User: What surface does this minibinder cover on its target, a PTS EIIA type-1 domain-containing protein from Enterococcus?

Target: MFFKKKKKLDAFVTGKVVPLTEVKDEVFSTGMMGEGLAIYPAAGRIVSPVDGVIKAANLQMQHAIGLETQEGIELLIHVGLDTVSLANEGFELLVSEGQKVKAGELLLRFDRKVISSAGLDDVVMLIVTNPKDYQFDFQTGIEVVDGEEIGTWK

Starting binder: MMEFTFRYRNYYAEAEAIPTLVILNGEERVEVKGRITVYEIEGDSLRKVQTEDVKFTLPKSVLLHEKRYAVEVKIGLAFEVIKIAHKIEAR

Modelled complex:
Amino acid sequence: MFFKKKKKLDAFVTGKVVPLTEVKDEVFSTGMMGEGLAIYPAAGRIVSPVDGVIKAANLQMQHAIGLETQEGIELLIHVGLDTVSLANEGFELLVSEGQKVKAGELLLRFDRKVISSAGLDDVVMLIVTNPKDYQFDFQTGIEVVDGEEIGTWK
Amino acid sequence: MMEFTFRYRNYYAEAEAIPTLVILNGEERVEVKGRITVYEIEGDSLRKVQTEDVKFTLPKSVLLHEKRYAVEVKIGLAFEVIKIAHKIEAR
């Protein structure tokens, strides 16, 4: 008898984990960008939710990071709603494209006050942009510290 | 030319877009001109409902990296699909 091995999905920011359907932006909440979950942050540091490679990271657009696992699963971490309008104010990207990362490795710092002072929502979303043939099981309705388990995939 | 597809409610949408740098009110911005075709999903088939040209702008910082460029353009097009779907439903 052979079992599929579950892989751990870690919290990418400290805060309250909610279903993506609760995000106040229909582009994300209806799954047009992919399935996922969201964390309303209590801190301004983003860590990797998985072991993988930074697929997209750009100093000109620091509010979003693309990741790829060894299985070829593609993930997007997007900080805030409409935060592209901030032109990177309050963001400090700490990784570059092609960099290998481990779960829990610091990727980005951001200043929550800069986002809120602009009248923007600082919710942080994890979007599975390419799940391959894998299925995700998300744990929502909980409060976490970054690095704690928020889901699994197999 | 960038191309995306979307699923929203009972609609399927195909979008094409060309972003260009423009000057608006003395500021450089990225203008995205797109064409969106919306289909209604009917069981295993699609019925074309509407094709619409759309236009929106993004900060010029979007222009400097194709991967980031694609993400923010995709988000903008997704929002336009939602608006078109609401127009269809209001008929």

Model: It covers a hydrophobic patch of target Val27, Phe28, Met32 and Met33, edged by Glu26, and extends past target His63 and His78 to Met61. The binder's second helix supplies most contacts. All structures and outcomes here are computer predictions of binding, not measurements.

User: Taking the best binder so far as the parent sequence, what do p.Lys67Ala and p.Ala78Leu do together?

Model: This mutant scores far below the parent sequence. In the second helix, Lys67 has no stable target contact, while Ala78 rests against target Val27 and Met32. Leucine may crowd that spot, but the mutant cannot be placed reliably.

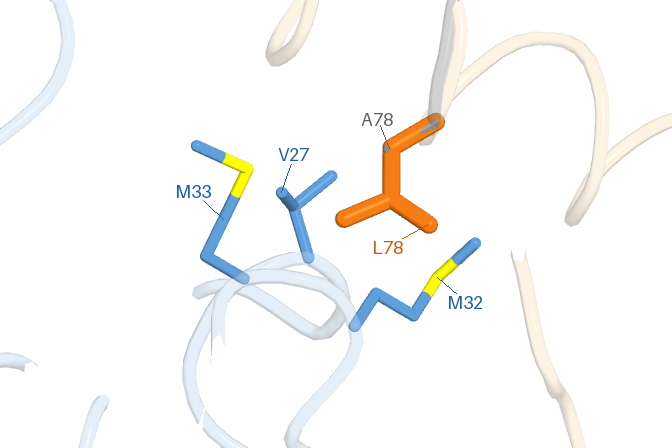
p.Ala78Leu overlaid on the parent pose, with the old side chain gray, the new orange, and target Val27, Met32 and Met33 blue. These views use one predicted model apiece and draw its polar contacts as dashes; a bond that most other predictions lack is treated as absent in the text.

User: And p.Tyr8Leu with p.Ile75Arg?

Model: It also scores far below. First-strand position 8 loses its hydrogen bond to target Glu26, and arginine brings charge against target Phe28 and Met33, where the helix had isoleucine. Either could hurt.

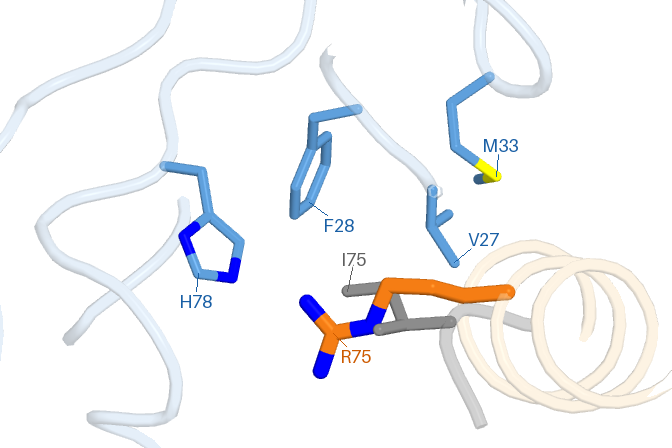
p.Ile75Arg beside target Val27, Phe28 and Met33.

User: What about p.Glu72Lys with p.Lys74Ile?

Model: The pair scores far below the parent sequence. Binder Glu72 hydrogen-bonds to target His63 and His78, and binder Lys74 lies against target Met33. Charge reversal plausibly disrupts those bonds, though there is no dependable pose to inspect.

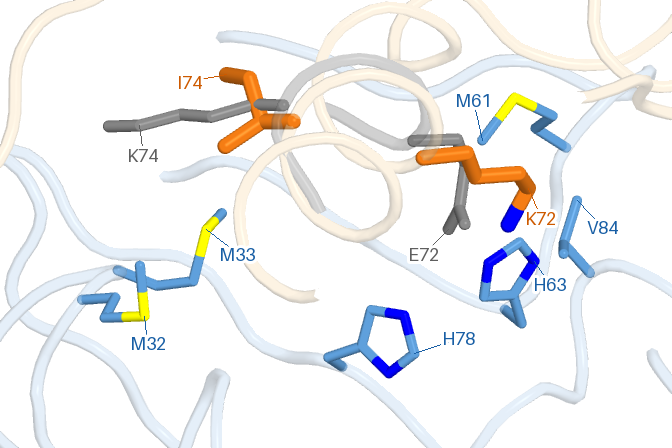
p.Glu72Lys and p.Lys74Ile overlaid on the parent pose, near target Met33, His63 and His78.

User: How does p.His65Ser fare?

Model: It scores about level, so the parent sequence stays. This loop histidine only grazes target Asn58 and Glu97, and serine still brushes Asn58.

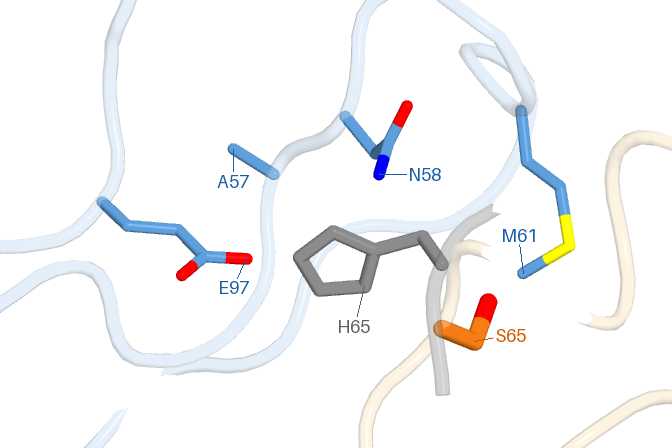
p.His65Ser near target Asn58 and Glu97.

User: And p.Phe79Lys?

Model: This mutant scores above the parent sequence and replaces it. Phenylalanine on the second helix hardly reaches target Val27, whereas lysine forms a salt bridge with target Asp82. Binder Ile75 also gains contact with target Val27, and both changes may help.

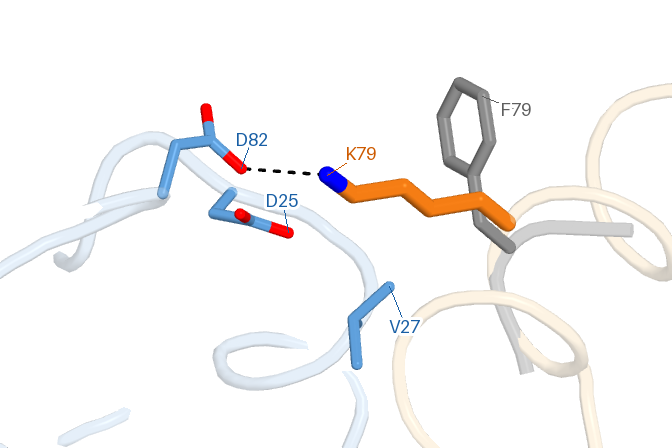
p.Phe79Lys with target Asp25, Val27 and Asp82.

User: What happens with p.Arg68Tyr and p.Ile75Gln?

Model: Together they score far below the new parent sequence. Arg68 now only skims target Lys55, while tyrosine packs and makes backbone hydrogen bonds around target Ala57, Asn58, Met61 and Ala64. However, polar Gln75 loses target Val27, and binder Glu72 loses its bond to target His78, which may outweigh those gains.

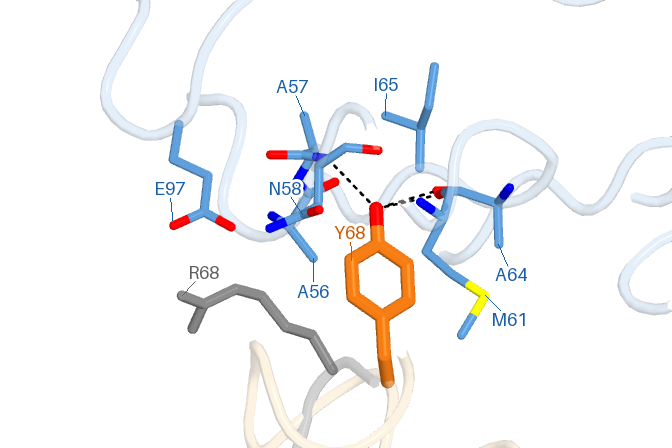
p.Arg68Tyr among target Ala56, Ala57, Asn58, Met61 and Ala64.

User: And p.Leu63His with p.Arg68Leu?

Model: The mutant scores above, and both replacements carry forward. First-helix position 63 gives up its contact with target Gln60, while Leu68 settles against target Ala56, Ala57, Met61 and Ala64. That nonpolar surface probably suits leucine better than arginine, although neither replacement is tested alone.

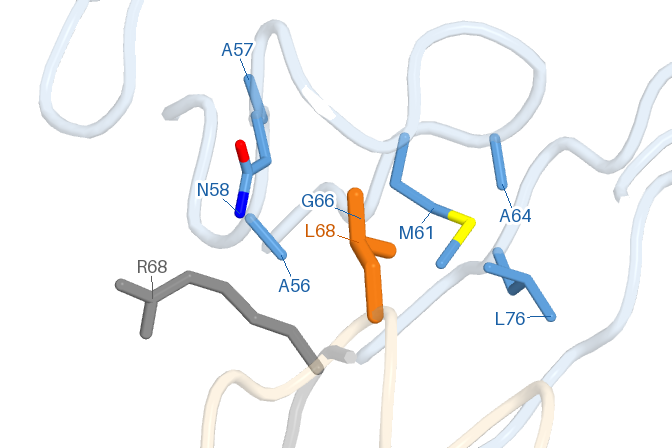
p.Arg68Leu among target Ala56, Ala57, Met61 and Ala64.

User: What of p.Tyr12Glu with p.Lys67Gly?

Model: That scores far below the parent sequence, with no trustworthy pose. Second-strand Tyr12 has no lasting target contact, and Lys67 leans on target Ala56, near target Lys55. Glycine might loosen the helix, or glutamate might unsettle the fold.

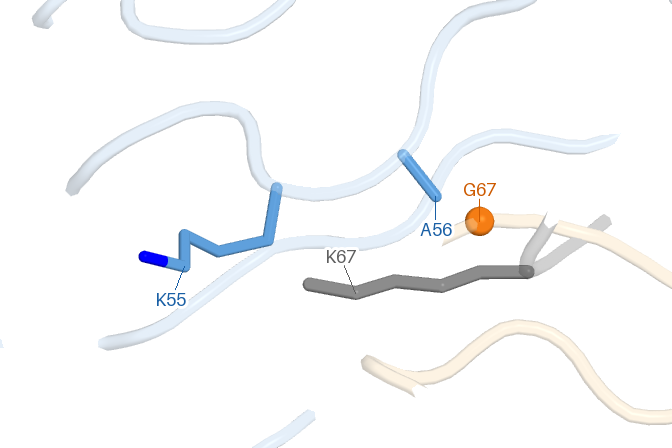
p.Lys67Gly beside target Lys55 and Ala56.

User: How about p.Glu66His with p.Lys79His?

Model: They score on a par with the parent sequence and are not kept. His66 turns a like-charge approach to target Glu97 into a hydrogen bond. His79 exchanges the salt bridge to target Asp82 for a hydrogen bond to target Asp25.

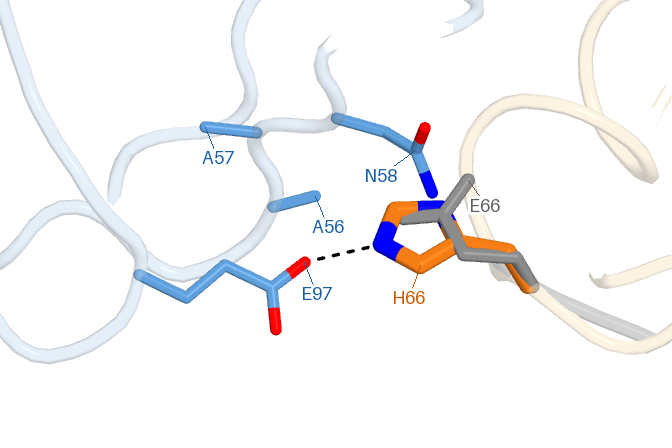
p.Glu66His near target Ala56, Asn58 and Glu97.

User: And p.Glu72Arg with p.His86Tyr?

Model: This one scores below the parent sequence. Arg72 still touches target Met61 and Val84 but lacks glutamate's bonds to target His63 and His78, a likely cost. Farther along the helix, Tyr86 hydrogen-bonds to target Glu26, which histidine scarcely reaches.

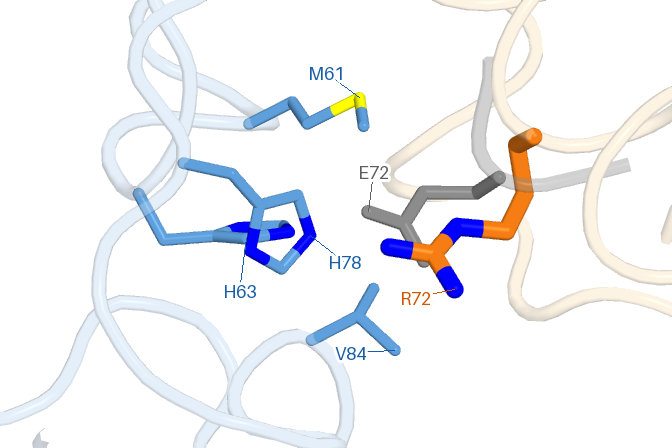
p.Glu72Arg with target Met61, His63, His78 and Val84.

User: What does p.Ala78Leu do alone?

Model: It scores below. Leucine keeps alanine's partners and adds target Met33, but binder Phe6 and Val81 lose target Met32, and binder Tyr8 loses target Thr30. The extra bulk seems to prop its neighbours away.

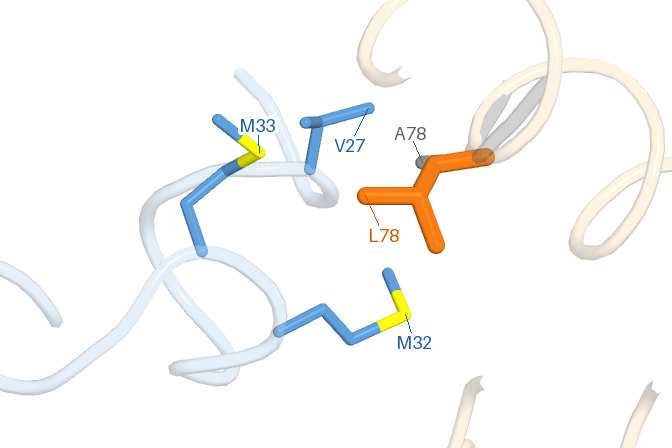
p.Ala78Leu against target Val27, Met32 and Met33.

User: And p.Lys79His alone?

Model: It scores much the same, so lysine stays. Histidine again bonds to target Asp25 and touches target Val27, apparently a fair exchange for the salt bridge.

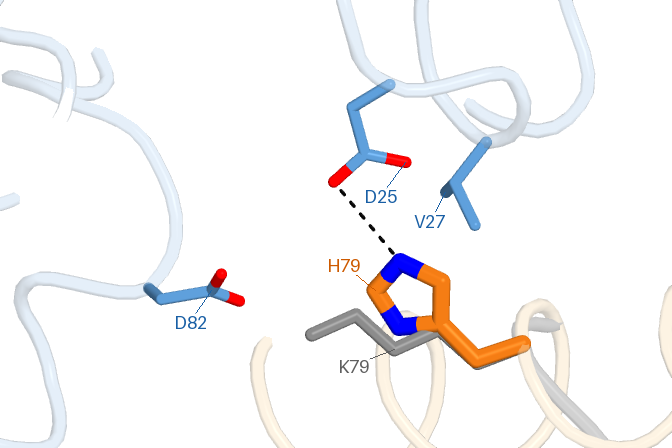
p.Lys79His with target Asp25, Val27 and Asp82.

User: What about p.Ile75Arg by itself?

Model: The mutant scores below the parent sequence. Arginine gains salt bridges to target Asp25 and Asp82 and keeps target Phe28 and Met33, but loses target Val27. Isoleucine's hydrophobic fit appears to be worth more than the added charge pairs.

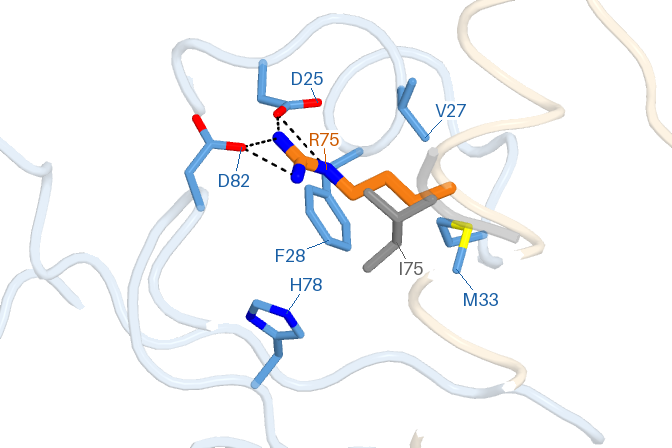
p.Ile75Arg among target Asp25, Val27, Phe28, Met33 and Asp82.

User: And p.Leu64Ala with p.Tyr69Gly?

Model: This pair scores above and becomes the parent sequence. Ala64 meets target Gln60, where leucine by now has no consistent contact, while Gly69 nearly gives up tyrosine's contact with target Met61. Binder His65 gains target Ala56, Asn58 and a hydrogen bond to Glu97, and binder Glu66 no longer sits near that like charge. Smaller side chains may let this segment reseat, but their separate effects are unknown.

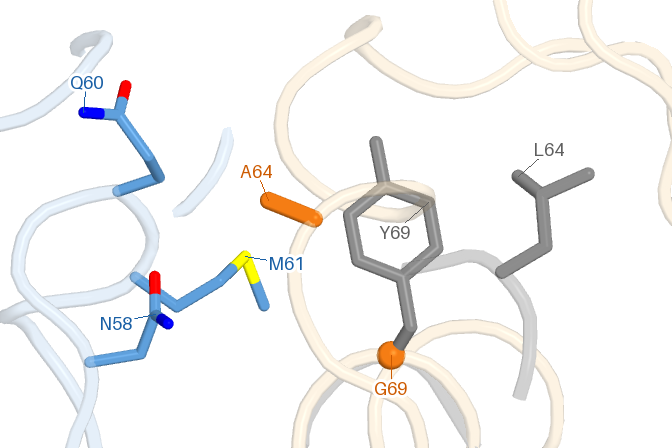
p.Leu64Ala and p.Tyr69Gly near target Asn58, Gln60 and Met61, with the old binder overlaid on the new pose.

User: How do p.Ala64Ser and p.Val71Ile compare?

Model: They score about even with the parent sequence, which stays. Ser64 keeps target Gln60 and adds a hydrogen bond to target Asn58, while Ile71 keeps target Leu76 and adds target Met33. The contacts do not explain the lack of gain.

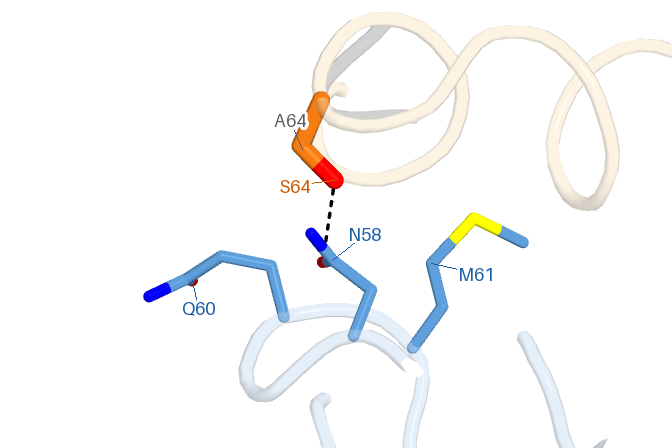
p.Ala64Ser near target Asn58, Gln60 and Met61.

User: And p.His65Ser with p.His86Lys?

Model: The mutant scores roughly level and is not kept. Ser65 retains target Asn58 but loses target Ala56 and Glu97, while Lys86 forms a salt bridge with target Glu26. Loss and gain may cancel, or both may be small.

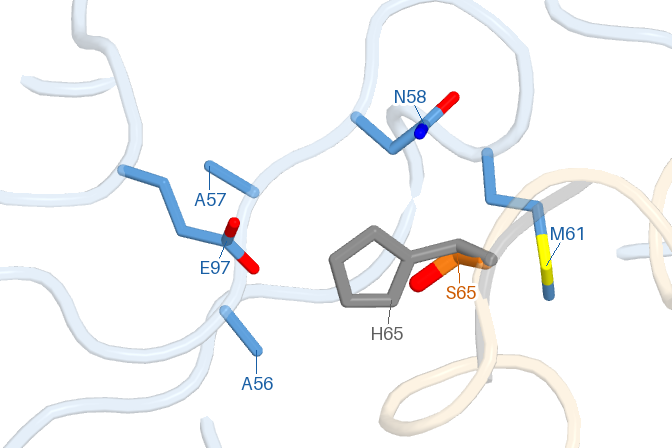
p.His65Ser beside target Ala56, Asn58 and Glu97.

User: Which design is best overall?

Model: The one carrying p.Leu63His, p.Leu64Ala, p.Arg68Leu, p.Tyr69Gly and p.Phe79Lys. It scores far above the start, with a confidently predicted interface.

Final binder: MMEFTFRYRNYYAEAEAIPTLVILNGEERVEVKGRITVYEIEGDSLRKVQTEDVKFTLPKSVHAHEKLGAVEVKIGLAKEVIKIAHKIEAR

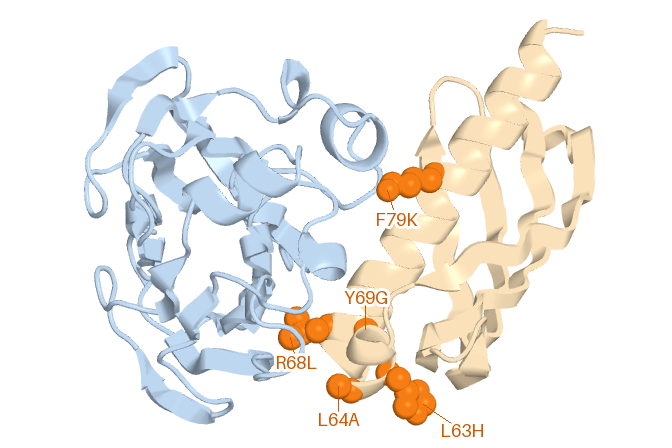
The final complex, with the target pale blue, the binder pale orange and side chains that differ from the start as orange spheres.

User: So what does this target want from a binder?

Model: The predictions favor a nonpolar helix face, with Ile75, a small Ala78, Val81 and Ile82 covering the patch of target Val27, Phe28, Met32 and Met33, helped by binder Phe6 and Tyr8. They also favor Glu72 facing target His63 and His78. Paired replacements support Leu68 against target Ala56, Ala57, Met61 and Ala64, and small residues at binder positions 64 and 69.

At the rim, binder Tyr8 and Arg9 pair with target Glu26, and position 79 suits lysine or histidine reaching a target aspartate. The predictions discourage leucine's bulk at binder position 78 and arginine at 75. Less certainly, since these come in pairs, they disfavor positive charge at 72, glutamine at 75 and removing Tyr8, Tyr12 or Lys67.